# Tuning a minibinder against a clostridial ImmA/IrrE family metallo-endopeptidase

The target is an ImmA/IrrE family metallo-endopeptidase from an unclassified Clostridium.

Target sequence: MKNIPLRVKNLVKKYGTRDPFLLASCLNLNVKFLEYSDNTKGYYIKVGKNKFVIINSNLTEDEKRVVLAHEIGHAVMHSSKEIHFLRENTLFPKGRHENEANKFAAELLIDLNIIDKCYIEELSLEQLARFMMVPKELIELKFQK

Starting binder: MSKAQKEIEEMLKKLKNAPKSDVNKFLIEALDFLIELIAKGKVTEEEARETVKKLSKIYAAKQ

Computed backbone of the complex, before any changes:
Amino acid sequence: MKNIPLRVKNLVKKYGTRDPFLLASCLNLNVKFLEYSDNTKGYYIKVGKNKFVIINSNLTEDEKRVVLAHEIGHAVMHSSKEIHFLRENTLFPKGRHENEANKFAAELLIDLNIIDKCYIEELSLEQLARFMMVPKELIELKFQK
Amino acid sequence: MSKAQKEIEEMLKKLKNAPKSDVNKFLIEALDFLIELIAKGKVTEEEARETVKKLSKIYAAKQ
Repeated sequence: MKNIPLRVKNLVKKYGTRDPFLLASCLNLNVKFLEYSDNTKGYYIKVGKNKFVIINSNLTEDEKRVVLAHEIGHAVMHSSKEIHFLRENTLFPKGRHENEANKFAAELLIDLNIIDKCYIEELSLEQLARFMMVPKELIELKFQK
Repeated sequence: MSKAQKEIEEMLKKLKNAPKSDVNKFLIEALDFLIELIAKGKVTEEEARETVKKLSKIYAAKQ
């Protein structure tokens, strides 16, 4: 089974960044921003060695960051699939591969090493989410075993 | 058959008939075209998945 925290740790160590935009460049992903009037958040397409991540330009910058981290998860962990849509009313769709991409995004975007361990234990999930500038759902996934 | 489906079929034929030296160039053009169709709401998610699978098959056959 995938050890997603370890895979993210190794990836961050290899490229020296947790910034999903820099990481996408390191991974040779073709990131595009296009306007979608429907509920499309983004998607990942791979054919041969050509890898495209498309993100809805109407999303907030924080949402774009989450979507990109999610799609990098597909690129890194699910490279045998040609297309993965995030076209739901949520940033966190369900399904085995989607759950893995969500966990990947949580591990990538949340670095608890920047916070004192004792301080973490005192914060609510909502407070931690605001501090880390991520949705509460990613915080929940970070602490999920 | 919709206008989008006819355009997709023409795109697939162009890729299928492409010389091996041009195949990756035409694949990138085909993907850009599909991405635009998705953005314009001209294809469903299922049609997009089917098209990507067809592109993958054609590309693999030319390798």

All structures and binding effects described here are computed predictions, not laboratory measurements.

## 1. Binder position 52

The first mutant has serine in place of Val52, a residue of the binder's third helix that rests against the target's Ile45 and Glu82. Predicted binding is much weaker, and the starting design remains the running best.

The model no longer places the binder with confidence. A plausible reason is that the hydroxyl gives up water near nonpolar Ile45 without finding a hydrogen-bonding partner.

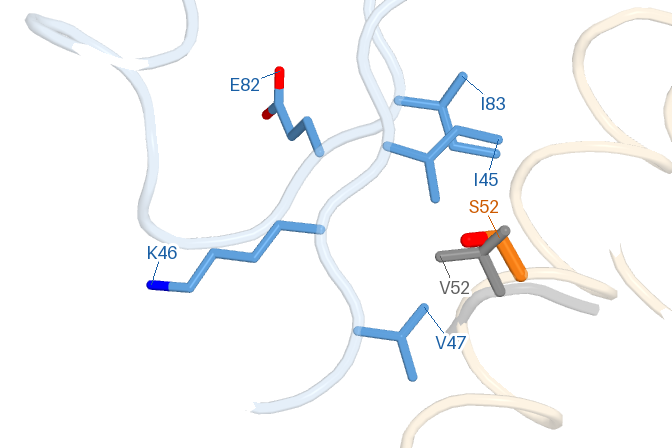
Serine in place of Val52 near the target's Ile45 and Glu82, with the old side chain in gray, the new one in orange and target residues in blue. Dashes in these pictures mark polar contacts in a single prediction; the description keeps to bonds found in a majority of the models.

## 2. Binder position 27

In the second helix, threonine goes in place of Leu27, which lies against Val47 on a target strand. The swap is expected to enhance affinity, and this mutant becomes the running best.

Thr27 keeps the Val47 contact, and the binder's Tyr59 now reaches that valine too. The shorter side chain may let the helices settle more closely around it.

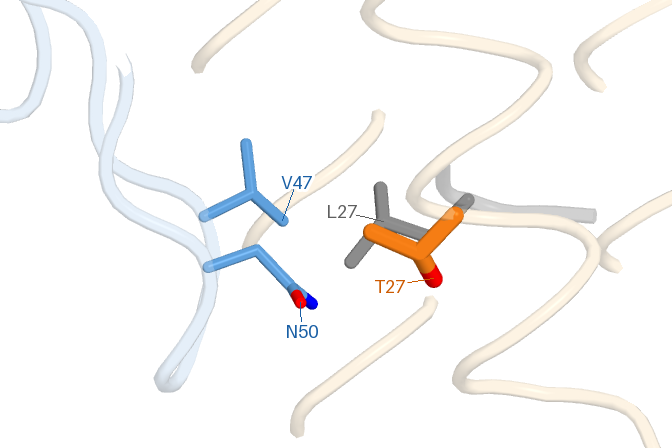
Threonine in place of Leu27, with the target's Val47 and Asn50.

## 3. Binder position 52

This mutant carries aspartate in place of Val52, the neighbor of the target's Ile45 and Glu82. The swap is predicted to weaken binding severely and is dropped.

No reliable binding arrangement emerges. A carboxylate is costly to bury beside isoleucine and would repel Glu82, so aspartate probably clashes with the chemistry of both neighbors.

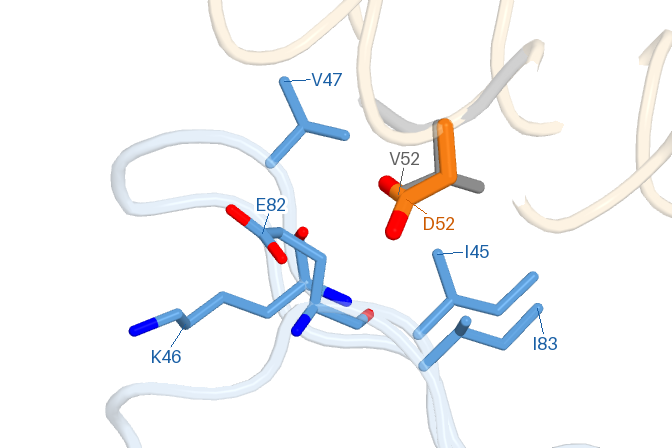
Aspartate in place of Val52, overlaid on the earlier design's pose, with the target's Ile45 and Glu82.

## 4. Binder position 49

Next comes aspartate in place of Arg49, a third-helix residue touching the target's Ile83. The change is predicted to be neutral, so the running best keeps arginine.

Asp49 still meets Ile83. Tolerance of a charge reversal suggests that, in this design, the contact depends little on charge or side-chain length.

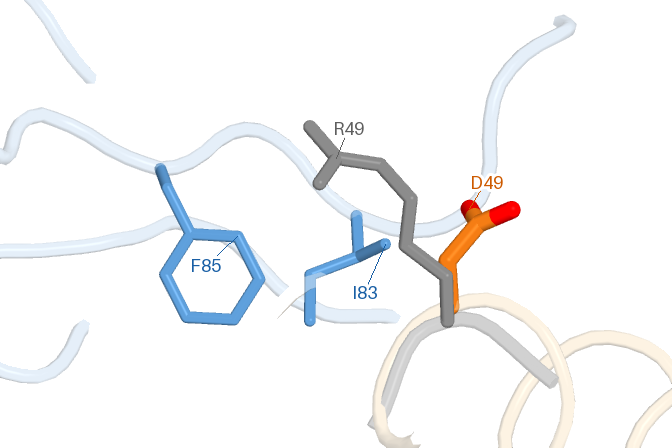
Aspartate in place of Arg49, with the target's Ile83 and Phe85.

## 5. Binder positions 39 and 52

Two swaps come together: tryptophan in place of Ala39 and phenylalanine in place of Val52. Ala39, in the second helix, sits against the target's Leu34 and Tyr36, while Val52 meets its Ile45 and Glu82. The pair is expected to reduce affinity sharply, and neither is kept.

The model cannot settle on a convincing complex. Either large ring could prop the surfaces apart, but their effects cannot be separated here.

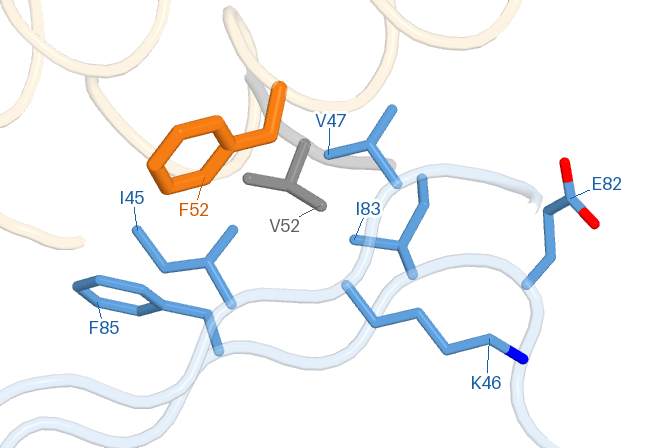
Phenylalanine in place of Val52, with the target's Ile45, Glu82 and Phe85.

## 6. Binder positions 36 and 39

This mutant combines tyrosine in place of Glu36 with methionine in place of Ala39, both in the second helix. Glu36 only grazes the target's Leu34, whereas Ala39 nestles against Leu34 and Tyr36. Predicted binding is far weaker, and the running best stands.

The new tyrosine finds no lasting partner, Met39 touches the same residues as alanine, and the binder's Glu45 loses a salt bridge to the target's Arg87. Added bulk may shift the helix, though either swap could be responsible.

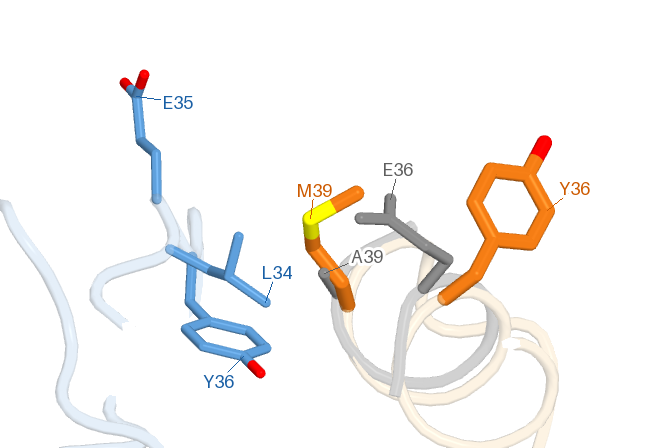
Tyrosine in place of Glu36 and methionine in place of Ala39, with the target's Leu34, Glu35 and Tyr36.

## 7. Binder position 35

Here tryptophan stands in place of Ile35, which extends from the second helix onto the target's strand residues Phe52 and Ile54. The swap is predicted to be strongly deleterious and is discarded.

Trp35 keeps both partners and adds the target's Lys32, Leu34 and Ile45. However, the binder's Ile38 loses the target's Phe85, and its Leu55 loses Val47. The ring probably acts as a wedge, gaining local contacts at the expense of the wider fit.

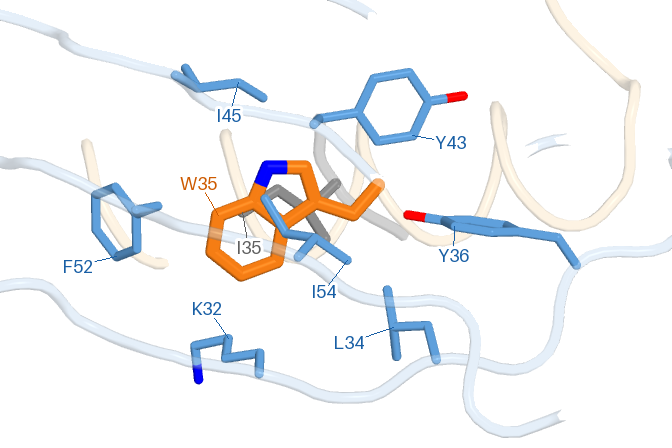
Tryptophan in place of Ile35, with the target's Lys32, Leu34, Ile45, Phe52 and Ile54.

## 8. Binder position 36

The swap is proline in place of Glu36, which just brushes the target's Leu34. It is predicted to weaken binding, so glutamate stays.

Pro36 makes the same marginal contact, leaving the interface with no explanation to offer. Proline lacks the backbone NH needed for helical hydrogen bonding, so it may distort the helix that presents Ile35 and Ala39.

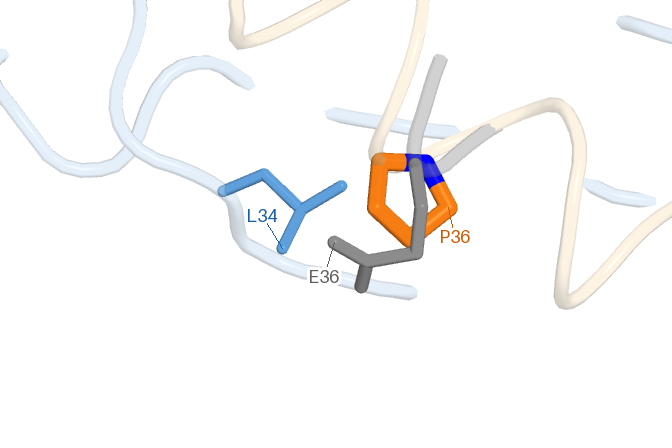
Proline in place of Glu36, with the target's Leu34.

## 9. Binder position 48

This mutant has valine in place of Ala48, a third-helix residue lying against Phe85 in a target loop. Predicted binding is essentially unchanged, and the swap is not adopted.

Val48 holds on to Phe85, while the binder's Arg49 loses its contact with the target's Ile83. There seems to be room for a slightly larger side chain, but no net reward.

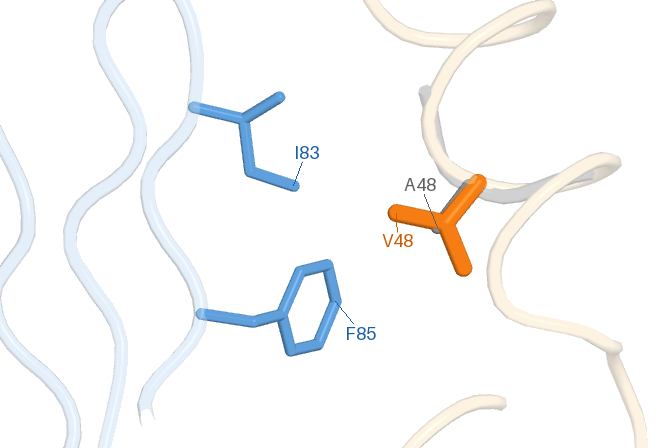
Valine in place of Ala48, with the target's Ile83 and Phe85.

## 10. Binder position 52

Now alanine goes in place of Val52, which contacts the target's Ile45 and Glu82. Affinity is expected to stay about the same, and the running best retains valine.

Ala52 touches Glu82 but no longer reaches Ile45, so that contact appears dispensable. Since alanine is tolerated and similarly small serine is not, polarity is the likelier problem with serine and aspartate.

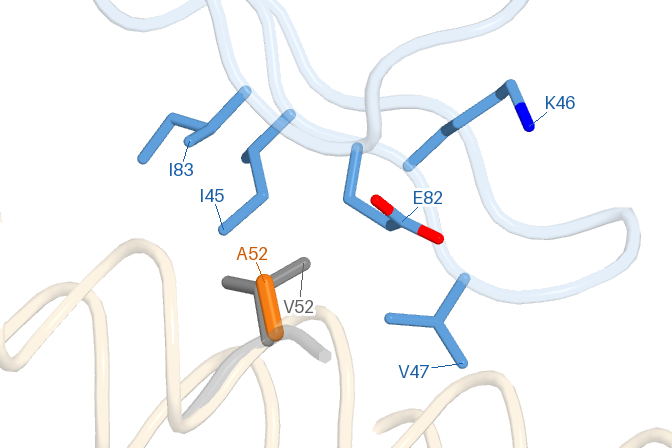
Alanine in place of Val52, with the target's Ile45 and Glu82.

## 11. Binder positions 28 and 48

Leucine in place of Ile28 is paired with methionine in place of Ala48. Ile28, in the second helix, leans on the target's Asn50, and Ala48 on its Phe85. Together the swaps are expected to reduce affinity, and both are left behind.

Leu28 turns to the target's Phe52, while Met48 stays on Phe85. The binder's Ile35 trades that phenylalanine at 52 for Leu34 and Ile45, its Val52 trades Glu82 for His84, and its Arg49 loses Ile83. This reshuffling suggests a poorer seating that cannot be pinned on one swap.

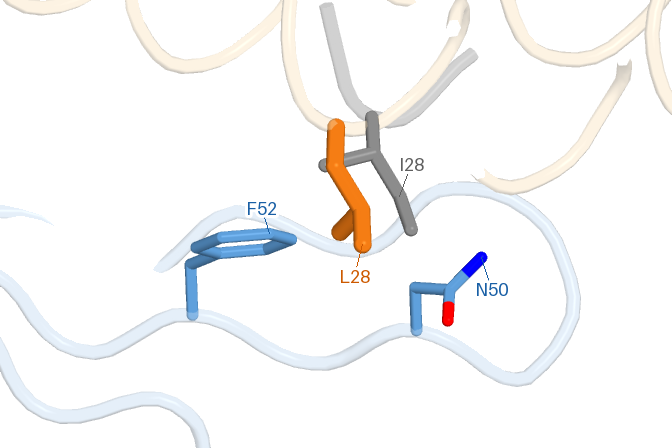
Leucine in place of Ile28, with the target's Asn50 and Phe52.

## 12. Binder positions 39 and 49

This mutant has leucine in place of Ala39, beside the target's Leu34 and Tyr36, and glutamine in place of Arg49, beside its Ile83. Predicted binding is much weaker, so neither swap goes forward.

Leu39 keeps alanine's partners, and Gln49 touches the target's Phe85 as well as Ile83. Because position 49 tolerates aspartate, crowding at 39 is the stronger suspect, although this pair does not prove it.

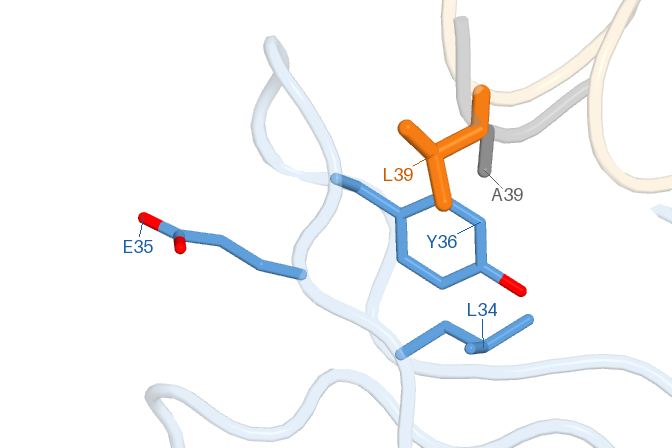
Leucine in place of Ala39, with the target's Leu34, Glu35 and Tyr36.

## 13. Binder position 45

In the third helix, glutamine goes in place of Glu45, which rests on the target's Phe85 and forms a salt bridge with its Arg87. The predicted effect is neutral, leaving the running best as it is.

Gln45 preserves the Phe85 contact but gives up the salt bridge. That ion pair seems to contribute little, as is common when water competes for both charges.

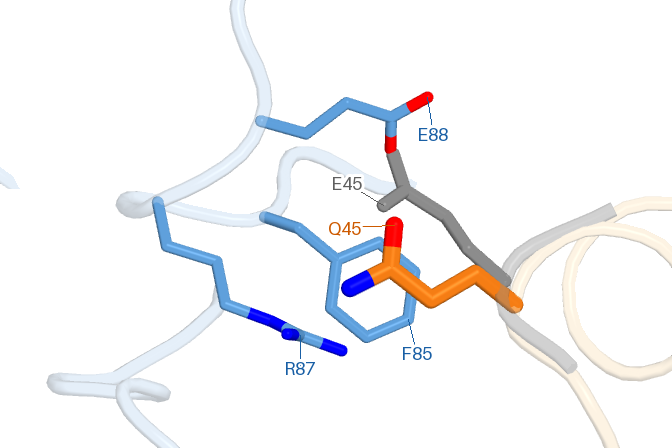
Glutamine in place of Glu45, with the target's Phe85 and Arg87.

## 14. Binder position 39

Methionine in place of Ala39 is tested alone, at the spot facing the target's Leu34 and Tyr36. It is predicted to weaken binding greatly and is set aside.

Met39 touches the same two residues, so the contacts alone do not explain the drop. Most likely the helix approaches too closely here for a long side chain. This swap is enough to account for a loss like that of mutant 6, and it fits the results with leucine and tryptophan.

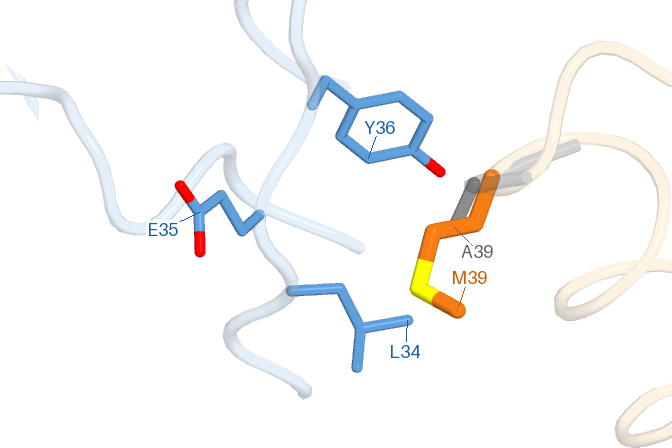
Methionine in place of Ala39, with the target's Leu34, Glu35 and Tyr36.

## 15. Binder position 24

This mutant carries glutamine in place of Asn24, a second-helix residue hydrogen-bonded to Asn50 in a target loop. Little change in affinity is expected, and asparagine is retained.

Gln24 makes the same hydrogen bond, although the binder's Ile28 slips off Asn50. The site apparently accommodates an amide of either length.

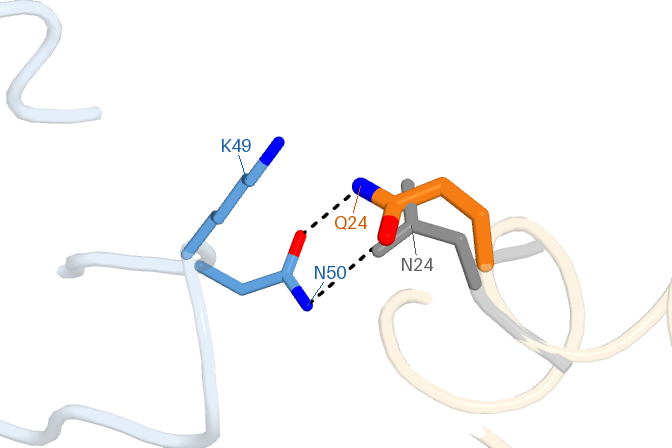
Glutamine in place of Asn24, with the target's Lys49 and Asn50.

## 16. Binder positions 45 and 56

The third helix receives aspartate in place of Glu45 and asparagine in place of Ser56. Glu45 contacts the target's Phe85 and Arg87, while Ser56 only skims its Lys46, Val47 and Glu82. The combination is predicted to strengthen binding and becomes the running best, with Thr27 carried along.

Asp45 keeps both interactions. Asn56 hydrogen-bonds to the target backbone at Lys46 and Gly48 and lies against Val47. The binder's Arg49 gains a salt bridge to the target's Glu82 and a hydrogen bond to the Ile83 backbone, while Ala48 loses Phe85 and Val52 loses Ile45 and Glu82. An amide reaching backbone groups that serine misses is an attractive explanation, but neither swap is tested alone.

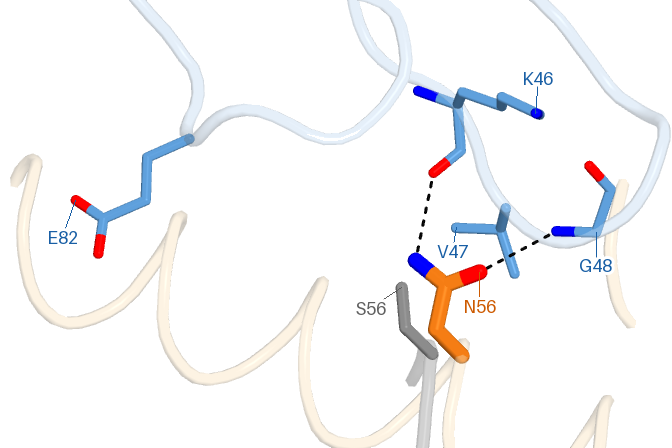
Asparagine in place of Ser56, with the target's Lys46, Val47, Gly48 and Glu82.

## 17. Binder position 28

Next is serine in place of Ile28, which lies against the target's Asn50. Predicted binding is comparable, so the running best is unchanged.

Ser28 has only a glancing contact with the target's Asn50 and Phe52. The binder's Asn24 switches to a backbone hydrogen bond with Asn50, Ile35 and Arg49 pick up the target's Lys32 and Phe85 respectively, and Lys53 loses a salt bridge to Glu82. Isoleucine's bulk appears unnecessary here.

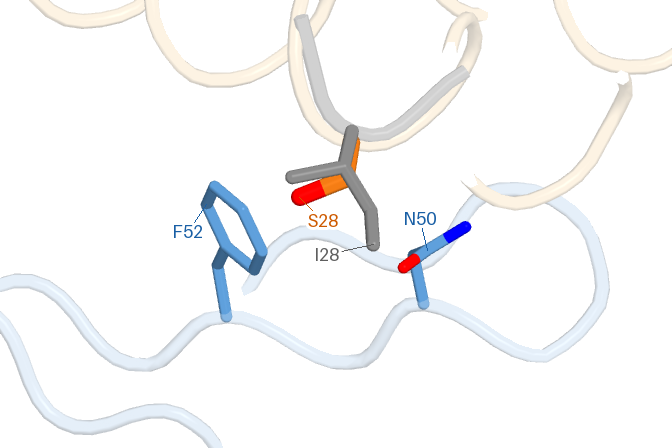
Serine in place of Ile28, with the target's Asn50 and Phe52.

## 18. Binder positions 24 and 32

This mutant has aspartate in place of Asn24 and asparagine in place of Asp32, both in the second helix. Asn24 hydrogen-bonds to the target's Asn50, and Asp32 forms a salt bridge with its Lys32. The pair is predicted to be neutral and is not taken up.

Asp24 now pairs with the target's Lys49, while Asn32 holds Lys32 through a hydrogen bond. One salt bridge is gained and another lost, so the effects may cancel, or both may be small.

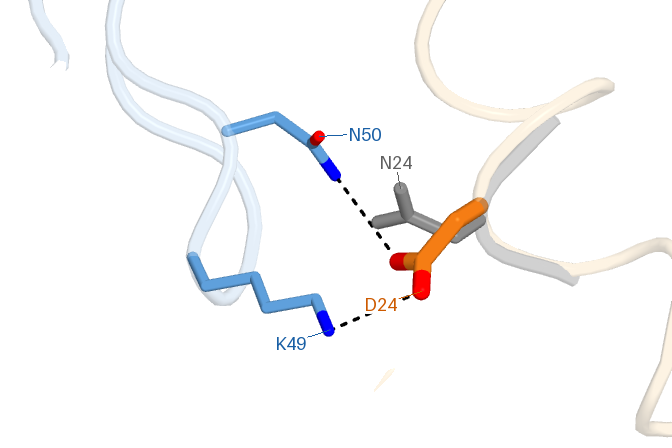
Aspartate in place of Asn24, with the target's Lys49 and Asn50.

## 19. Binder positions 36 and 55

Arginine in place of Glu36 accompanies valine in place of Leu55. Glu36 grazes the target's Leu34, and Leu55, in the third helix, presses on its Val47. The swaps are expected to reduce affinity substantially, and both are dropped.

Each new residue keeps its predecessor's contact. The binder's Val52 regains the target's Ile45, but Arg49 and Lys53 both lose their salt bridges to Glu82. Valine, shorter and less suited to helices, may shift the third helix, or the charge reversal at 36 may be at fault.

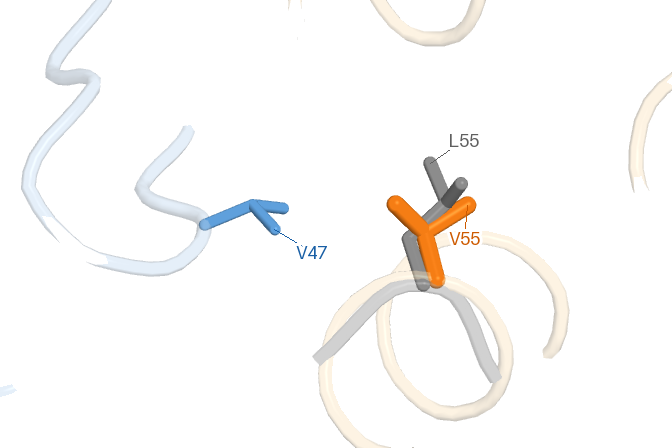
Valine in place of Leu55, with the target's Val47.

## The best design

Mutant 16 is the best overall, with threonine in place of Leu27, aspartate in place of Glu45 and asparagine in place of Ser56. Its interface is modelled confidently, and its predicted binding is much stronger than the starting design's.

Final sequence: MSKAQKEIEEMLKKLKNAPKSDVNKFTIEALDFLIELIAKGKVTDEEARETVKKLNKIYAAKQ

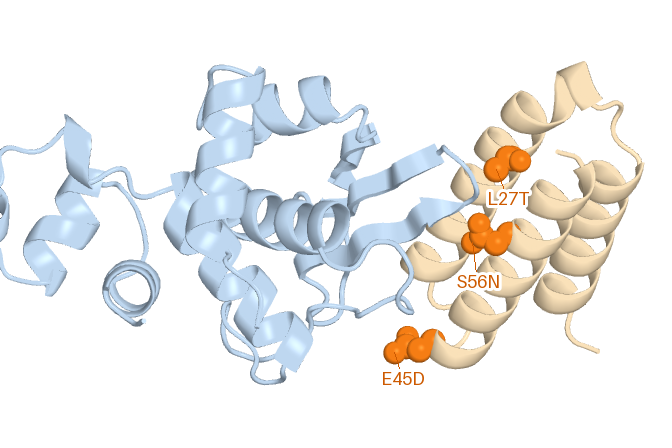
The final complex, with the target in pale blue, the binder in pale orange and the side chains that differ from the start as orange spheres.

## What this target wants

The predictions favor a closely fitting nonpolar face against the target's strands. The binder's Leu31 and Ile35 cover the target's Ile45, Val47, Phe52 and Ile54, and Ile38 meets its Tyr43 and Phe85, although positions 31 and 38 are never varied. The models prefer threonine to leucine at binder position 27, alanine at 39, and a small nonpolar residue at 52.

Around this core, the favored design uses Leu55 and Asn56 to contact the target's Val47, with Asn56 also hydrogen-bonding to the neighboring backbone. Its Arg49 and Lys53 pair with the target's Glu82, and Asp45 with Arg87. Binder positions 24, 28, 45 and 49 each accept a different side chain with little predicted effect, as does 48 with valine.

The predictions argue against bulk at binder positions 35 and 39, serine or aspartate at 52, and proline at 36. Touching more target residues is no guarantee of stronger predicted binding.